Biochemist: This site on a Pseudomonas carrier domain-containing protein mixes acidic, basic and hydrophobic side chains. How does an antibody Fv meet them all and repay the cost of stripping away their water?

The target is: MTPHFIRQLVIHTICNVTGAPPEEVTAVDRVELNTRDWEQVFSRLEATLDIQTGMLTSAERSFSIDALTCVLHTKQTDDMIT

The starting Fv is: VH: QVQLVQSGAEVKKPGSSVKVSCKASGGTSNIYYISWVRQAPGQGLEYLGEVRISNGNYNYNKKFKGRVTITADKSTSTAYMELSSLRSEDTAVYYCARGPTSIVVDLGGLEYWGQGTMVTVSS VL: DVVMTQSPLSLPVTLGQPASISCRSSQSLTLSSGNTYLNWFQQRPGQSPRRLIYKASTRDSGVPDRFSGSGSGTDFTLKISRVEAEDVGVYYCMQNLEDVYTFGQGTKLEIK

Predicted starting complex, target first:
């Protein structure tokens, strides 16, 4: 998938997990959720993109949407061969 | 203006349960965590856990897992903390506090605090 | 759990003199992004805690500029440039890097 599509998927997944409207998520550079919310977000992203991130083991609560998009795109590119 | 208003003081017997409420008002977003912190007399602060009002997602301090239940009612913007199997060492002031809004980057914690609820456990 | 250790635990200070409180964490609170997950709280006698500082060094709105925070990684300091009578209370550091927030033991500031 393109980075643009992955970015939109990240935003909409956060919206679906949190109930936040898209305009709140797109208005920020970084998103802060607790570990349980992030586990739900990453679980859905991994299933949709057919990848493993390993990022779900971190206790970190704050992620940049653009940085996440880059990491997910790179992991999808690396995993597509397998 | 964000305000957190807690239910009134409670006196409980050992082995019983207590449920403390925290109603959030003010502010422009209903997407936030309510955290619970307690303070035994003359002691420091101890974190119990949190809940996101909008979806009910929670985390507990595992020290209290099995005895603490933290819930939310989105329609009233109210969080609840229930502590079961009460012991004398559970005598404390129980605070609710609001974490950062889940979407807006403040990176800090517990900006707003309730007035506290004294829970006394005595026979 | 991240262990937070404050020193001193008791801090008698003369009015108008500076005060300094140290906080140390058992692991780094500063991520590669540069974000630091360290907060300072003041609890005046009989009151709820009030946040003074977040991100180690950012003052909350309405907090006097005599309060300043510094540090990164595992070592942090709260300074009061000139202690006033209203500053009496207990000061806590807290980490919010992990889901289970942990506090230092508290530092009781008293006027001698």
């Amino acid at each position: 998938m393109t980075p643009h599509f992955i970015r939109q998927l990240v935003i909409h997944t956060i919206c679906n997990v949190t109930g936040a409207p898209p305009e709140e998520v797109t208005a920020v550079d970084r998103v802060e959720l607790n570990t349980r919310d992030w586990e739900q977000v990453f679980s859905r992203l991994e299933a949709t993109l057919d990848i493993q991130t390993g990022m779900l083991t971190s206790a970190e609560r704050s992620f940049s949407i653009d940085a996440l998009t880059c990491v997910l795109h790179t992991k999808q590119t690396d995993d597509m061969i397998t | 203006q964000v305000q957190l208003v807690q239910s009134g003081a409670e006196v409980k017997k050992p082995g019983s349960s207590v449920k403390v409420s925290c109603k959030a008002s003010g502010g422009t977003s209903n997407i936030y965590y309510i955290s619970w912190v307690r303070q035994a007399p003359g002691q420091g602060l101890e974190y119990l856990g949190e809940v996101r009002i909008s979806n009910g997602n929670y985390n507990y301090n595992k020290k209290f897992k099995g005895r603490v239940t933290i819930t939310a009612d989105k329609s009233t913007s109210t969080a609840y903390m229930e502590l079961s199997s009460l012991r004398s060492e559970d005598t404390a002031v129980y605070y609710c506090a609001r974490g950062p809004t889940s979407i807006v980057v403040d990176l800090g914690g517990l900006e707003y605090w309730g007035q506290g609820t004294m829970v006394t456990v005595s026979s | 759990d991240v262990v937070m250790t404050q020193s001193p635990l008791s801090l008698p200070v003369t009015l108008g003199q500076p005060a300094s409180i140290s906080c140390r964490s058992s692991q780094s609170l500063t991520l590669s992004s540069g974000n630091t997950y360290l907060n300072w709280f003041q609890q005046r006698p009989g009151q709820s805690p009030r946040r003074l500082i977040y991100k180690a060094s950012t003052r909350d709105s309405g907090v006097p500029d005599r309060f300043s925070g510094s540090g990164s990684g595992t070592d942090f300091t709260l300074k009061i440039s000139r202690v006033e009578a209203e500053d009496v209370g207990v000061y806590y550091c807290m980490q919010n890097l992990e889901d289970v927030y942990t506090f230092g033991q508290g530092t009781k500031l008293e006027i001698k």

Structural biologist: The structures and binding effects are computed, not measured, and may be mistaken. H: and L: mark the heavy and light chains, target residues go unprefixed, and numbering is sequential along each chain. Each mutant is compared with the parent sequence, the best so far.

Biochemist: Would L:Leu31Phe raise or lower binding?

Structural biologist: Raise it, the prediction says. In CDR-L1, leucine rests against Glu60, while phenylalanine also reaches Arg30. The broader ring probably covers more surface. This swap is kept.

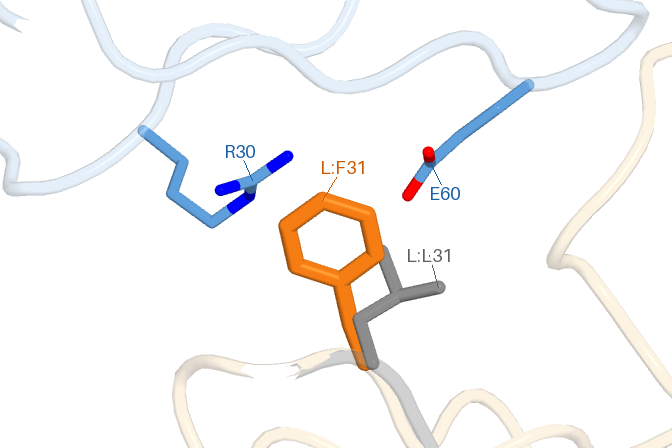
L:Leu31Phe beside Arg30 and Glu60, with the old side chain gray (overlaid on the new pose), the new one orange and target residues blue. Only one of the repeated predictions is pictured each time, with dashes for its possible hydrogen bonds; the text counts only contacts that most of the models share.

Biochemist: Is H:Asn57Gln/H:Asn59Met a gain or a loss?

Structural biologist: A large predicted loss. In CDR-H2, H:Asn57 hydrogen-bonds to Asn34, Asp37 and Gln40; the longer glutamine keeps only Gln40. Methionine turns a glancing contact with Arg36 into packing, but H:Glu50's salt bridge moves from Arg61 to Arg36. Neither swap can be blamed alone.

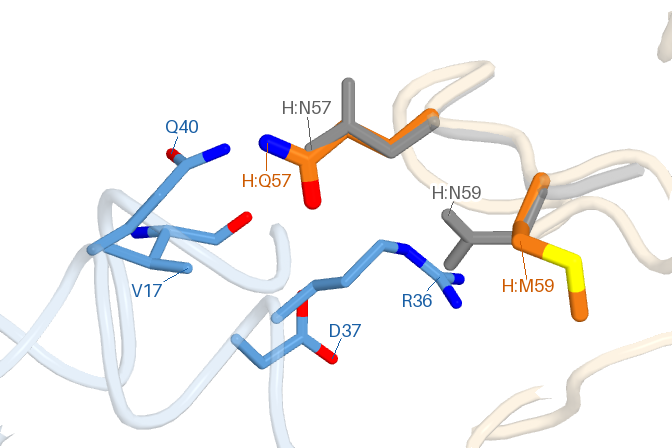
H:Asn57Gln/H:Asn59Met with Arg36, Asp37 and Gln40, the old binder overlaid on the new pose.

Biochemist: How would you classify H:Arg52His?

Structural biologist: Strongly affinity-reducing, as modelled. This CDR-H2 arginine lies against Thr18 and forms a salt bridge with Asp37. The mutant cannot be placed reliably, but histidine, shorter and mostly neutral, presumably cannot replace that bridge.

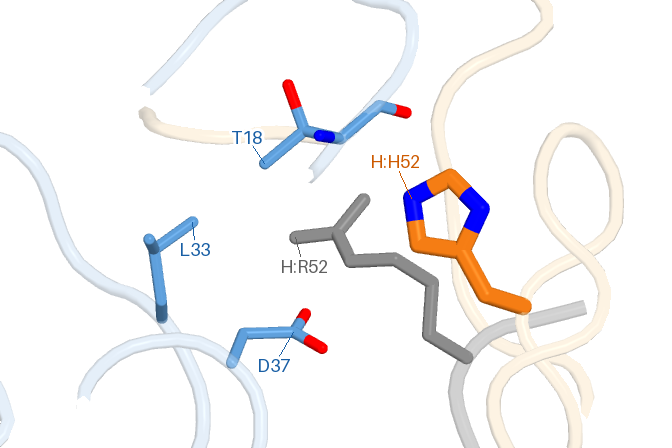
H:Arg52His with Thr18, Leu33 and Asp37.

Biochemist: Would H:Ile31Gln/H:Leu107Lys bind more weakly or more strongly?

Structural biologist: More weakly, by prediction. In CDR-H1, isoleucine covers Gly19 and Ala20, glutamine only Ala20. In CDR-H3, leucine grazes Glu32, and lysine finds no lasting partner. The H:Glu50 bridge to Arg61 also goes, though which swap matters more is unclear.

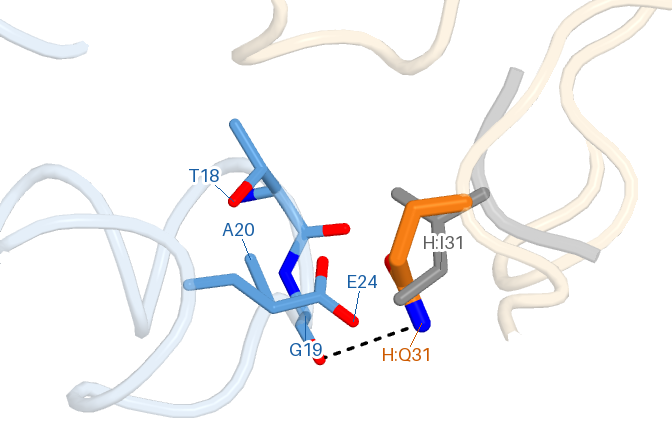
H:Ile31Gln with Thr18, Gly19, Ala20 and Glu24.

Biochemist: Should H:Glu50Val/H:Ile103Thr raise or lower binding?

Structural biologist: It is expected to lower it sharply. H:Glu50 in CDR-H2 pairs with Arg61, while H:Ile103 in CDR-H3 contacts Glu24 and Val25. No dependable pose emerges; removing a charge pair and hydrophobic surface together may be the cause.

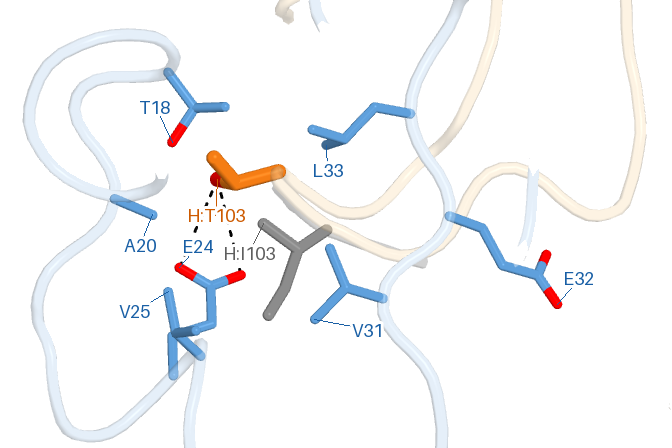
H:Ile103Thr with Ala20, Glu24, Val25 and Glu32.

Biochemist: Gain or loss for H:Asn57Thr/H:Val105Ile?

Structural biologist: A computed loss. Threonine gives up asparagine's hydrogen bonds and merely brushes Arg36. In CDR-H3, valine's faint contact with Val28 gives way to nothing steady, and the pose shifts. Both mutants replacing H:Asn57 suggest its bonds matter, but neither isolates it.

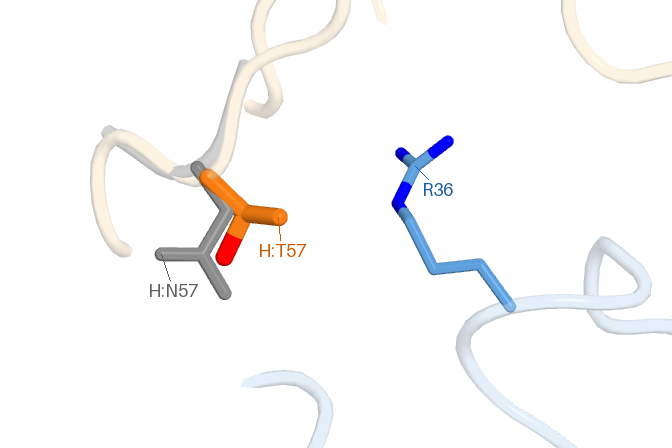
H:Asn57Thr near Arg36, the old binder overlaid on the new pose.

Biochemist: Is L:Glu98Gln enhancing, reducing or neutral?

Structural biologist: Affinity-enhancing in the model. This CDR-L3 glutamate hardly meets Ala59 and Arg61. Glutamine settles against Ala59, and L:Leu97 gains a backbone hydrogen bond with Arg61. Removing negative charge near Glu60 may ease the approach. The swap joins the parent sequence.

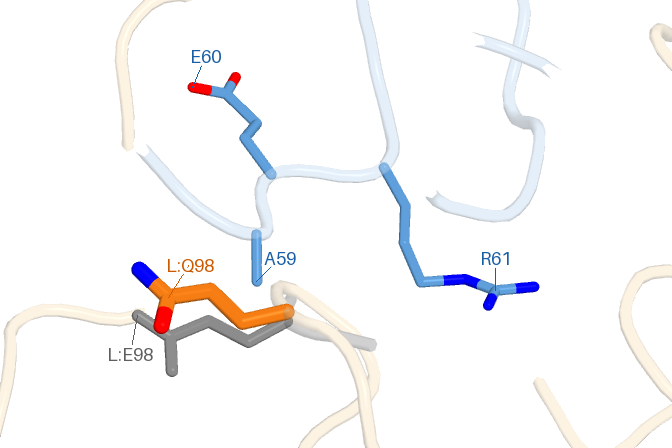
L:Glu98Gln with Ala59, Glu60 and Arg61.

Biochemist: Weaker or stronger with L:Phe31Asp?

Structural biologist: Predicted stronger. In the current parent sequence, the ring contacts only Glu60. Aspartate lies against Arg30 and forms a salt bridge, while H:Ile103 gains Leu33. Both improvements here involve reaching Arg30, and charge pairing seems to do that better. Aspartate stays.

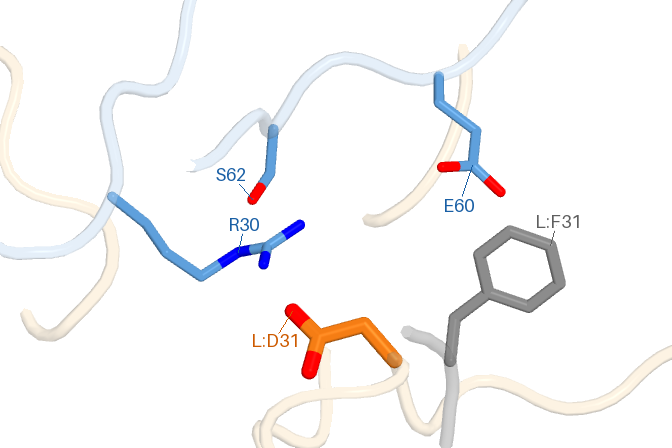
L:Phe31Asp with Arg30, Glu60 and Ser62.

Biochemist: Which way would H:Glu50Arg/L:Asp31Gly move binding?

Structural biologist: Far down, according to the prediction. The acids that pair with Arg61 and Arg30 both disappear, and the new arginine may repel Arg61. Without a trustworthy pose, that remains inference.

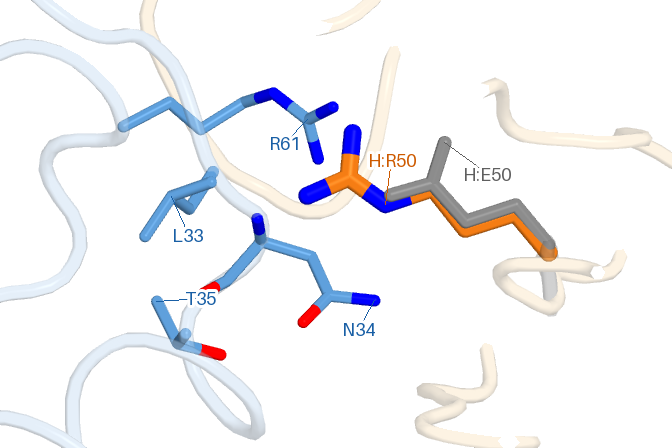
H:Glu50Arg with Asn34, Thr35 and Arg61, the mutant overlaid on the earlier pose.

Biochemist: Would H:Tyr58Ala/H:Thr101Glu be a gain or a loss?

Structural biologist: A predicted gain. Before and after, the CDR-H2 position only skims Asn34 and Arg36, and the CDR-H3 position only skims Glu24. L:Gln98 even loses its packing against Ala59, so the contacts don't explain the result. Both swaps carry forward.

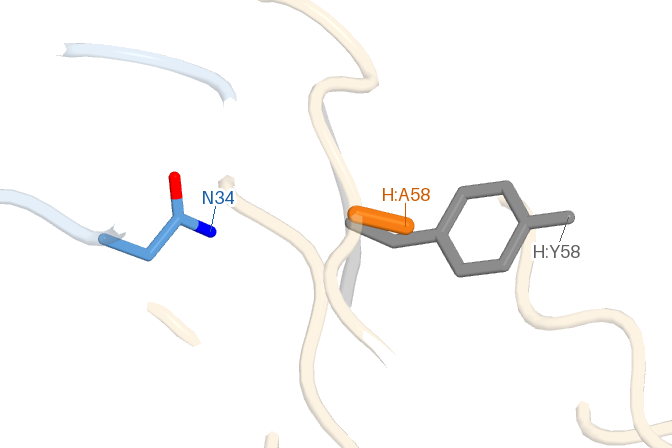
H:Tyr58Ala near Asn34.

Biochemist: How does H:Ile103Pro classify?

Structural biologist: As severely affinity-reducing in the model. Isoleucine now nestles among Thr18, Ala20, Val25, Val31 and Leu33, with a backbone hydrogen bond to Glu32. Proline holds no stable contact, and H:Val105 loses its packing too. Its constrained ring and missing amide hydrogen probably suit neither the patch nor the backbone pairing.

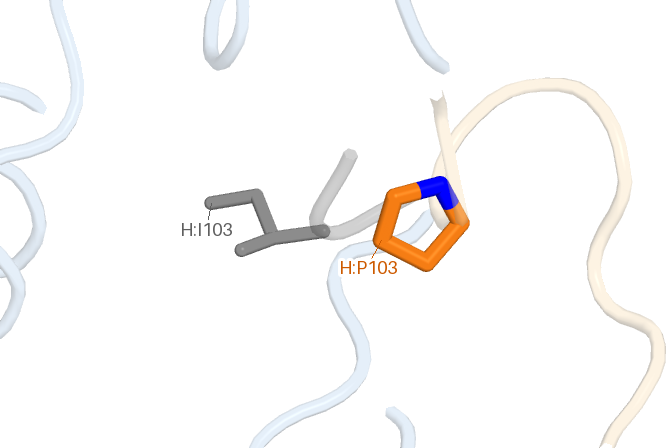
H:Ile103Pro, the old binder overlaid on the new pose, with no target residue near enough to draw.

Biochemist: Would H:Asn55Gly make binding weaker or stronger?

Structural biologist: Much weaker, as computed. This CDR-H2 asparagine hydrogen-bonds to Asp37 and the Val17 backbone. Glycine does neither, and H:Asn57 loses its bonds to Asp37 and Gln40, suggesting an interdependent network.

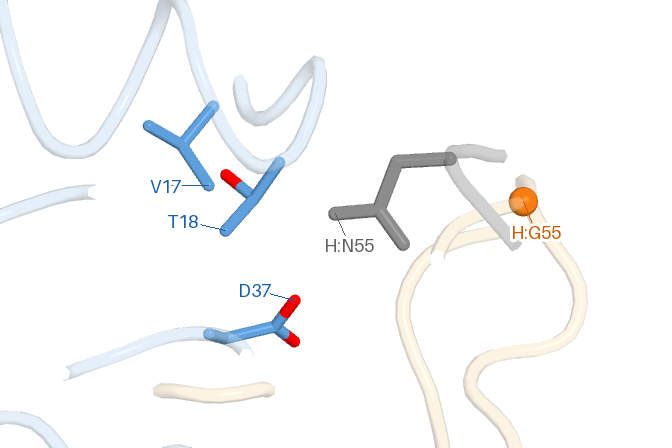
H:Asn55Gly with Val17, Thr18 and Asp37.

Biochemist: Does L:Tyr37Arg raise or lower binding?

Structural biologist: It lowers predicted binding. The CDR-L1 tyrosine packs against Ser62 and hydrogen-bonds to it. Arginine bridges to Glu32 instead, but H:Asp106 ends up near that same acid, and H:Val105 loses Arg30, Val31 and Glu32. Those costs apparently outweigh the new bridge.

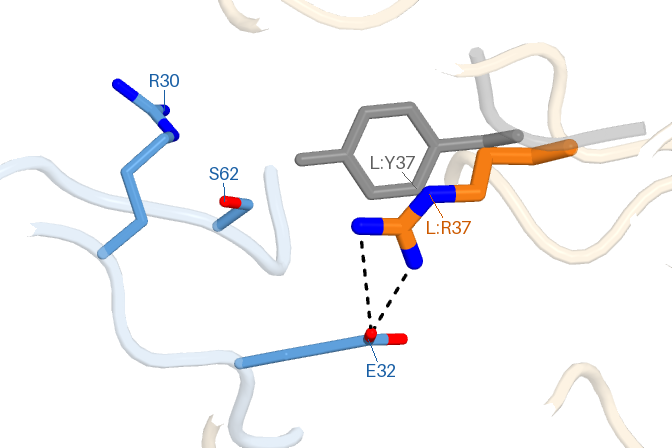
L:Tyr37Arg with Arg30, Glu32 and Ser62.

Biochemist: And H:Tyr33Ser, gain or loss?

Structural biologist: A large modelled loss. This CDR-H1 tyrosine lies on Leu33 and Asn34, hydrogen-bonding to Asp37 and the Asn34 backbone. Serine, presumably too short, keeps none of this, and CDR-H3 sheds some packing.

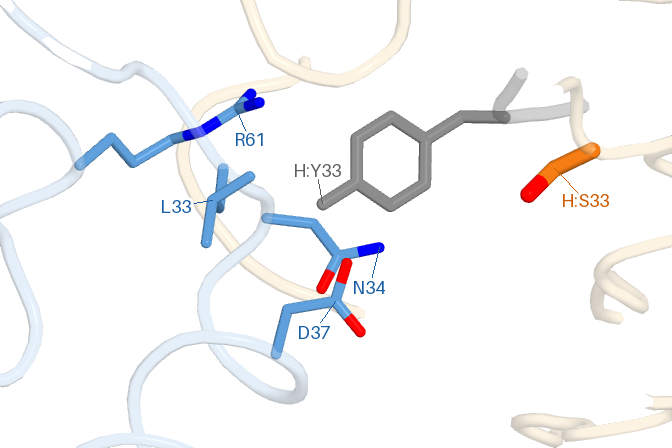
H:Tyr33Ser with Leu33, Asn34 and Asp37.

Biochemist: Where would you class L:Gln98Tyr?

Structural biologist: As about neutral for predicted affinity. Glutamine now touches Glu60 and hydrogen-bonds to it. Tyrosine keeps only the packing, while L:Leu97 gains contact with Glu60. Being uncharged may matter more here than shape. Glutamine stays.

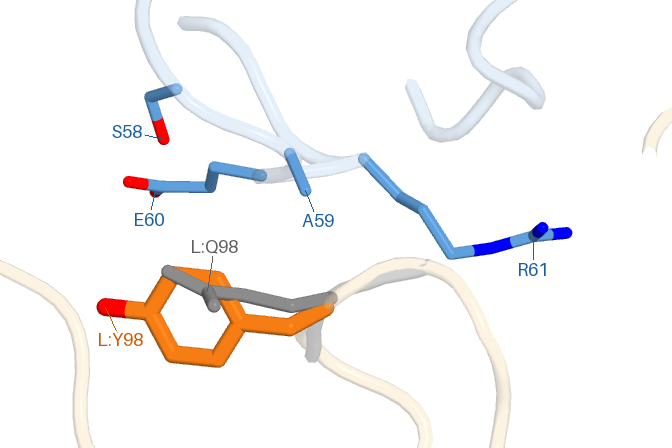
L:Gln98Tyr with Ala59, Glu60 and Arg61.

Biochemist: Which design comes out best overall?

Structural biologist: The one carrying H:Tyr58Ala/H:Thr101Glu/L:Leu31Asp/L:Glu98Gln. It is predicted to bind far better than the start, with a confidently modelled interface.

Its sequence is: VH: QVQLVQSGAEVKKPGSSVKVSCKASGGTSNIYYISWVRQAPGQGLEYLGEVRISNGNANYNKKFKGRVTITADKSTSTAYMELSSLRSEDTAVYYCARGPESIVVDLGGLEYWGQGTMVTVSS VL: DVVMTQSPLSLPVTLGQPASISCRSSQSLTDSSGNTYLNWFQQRPGQSPRRLIYKASTRDSGVPDRFSGSGSGTDFTLKISRVEAEDVGVYYCMQNLQDVYTFGQGTKLEIK

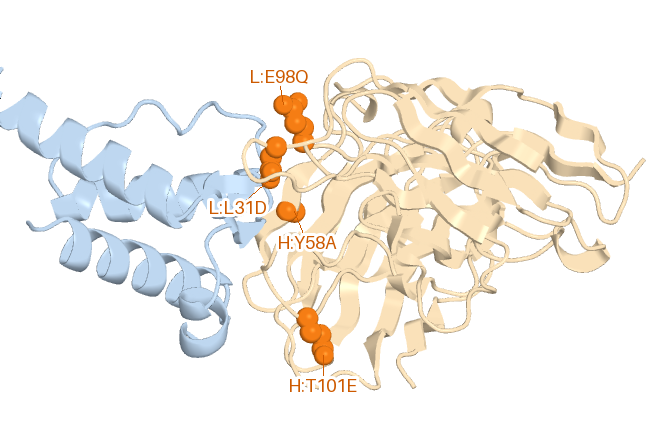
The final complex, with the target pale blue, the binder pale orange and side chains that differ from the start as orange spheres.

Biochemist: So what does this target want from a binder?

Structural biologist: The predictions favor surrounding Asp37 with a tyrosine, a positive charge and short amides: H:Tyr33, H:Arg52, H:Asn55 and probably H:Asn57. The hydrophobic patch suits H:Ile103, with its backbone free to pair with Glu32 and H:Val105 packed alongside.

They also favor acids facing the arginines: L:Asp31 at Arg30, and H:Glu50 and L:Asp99 at Arg61, although H:Glu50 changes only in double mutants and L:Asp99 is untested. Near Glu60 they prefer an uncharged residue such as L:Gln98, and at Ser62 the ring and hydroxyl of L:Tyr37.

They argue against shortening the side chains around Asp37, putting proline at the hydrophobic patch, or adding a salt bridge at the expense of existing packing.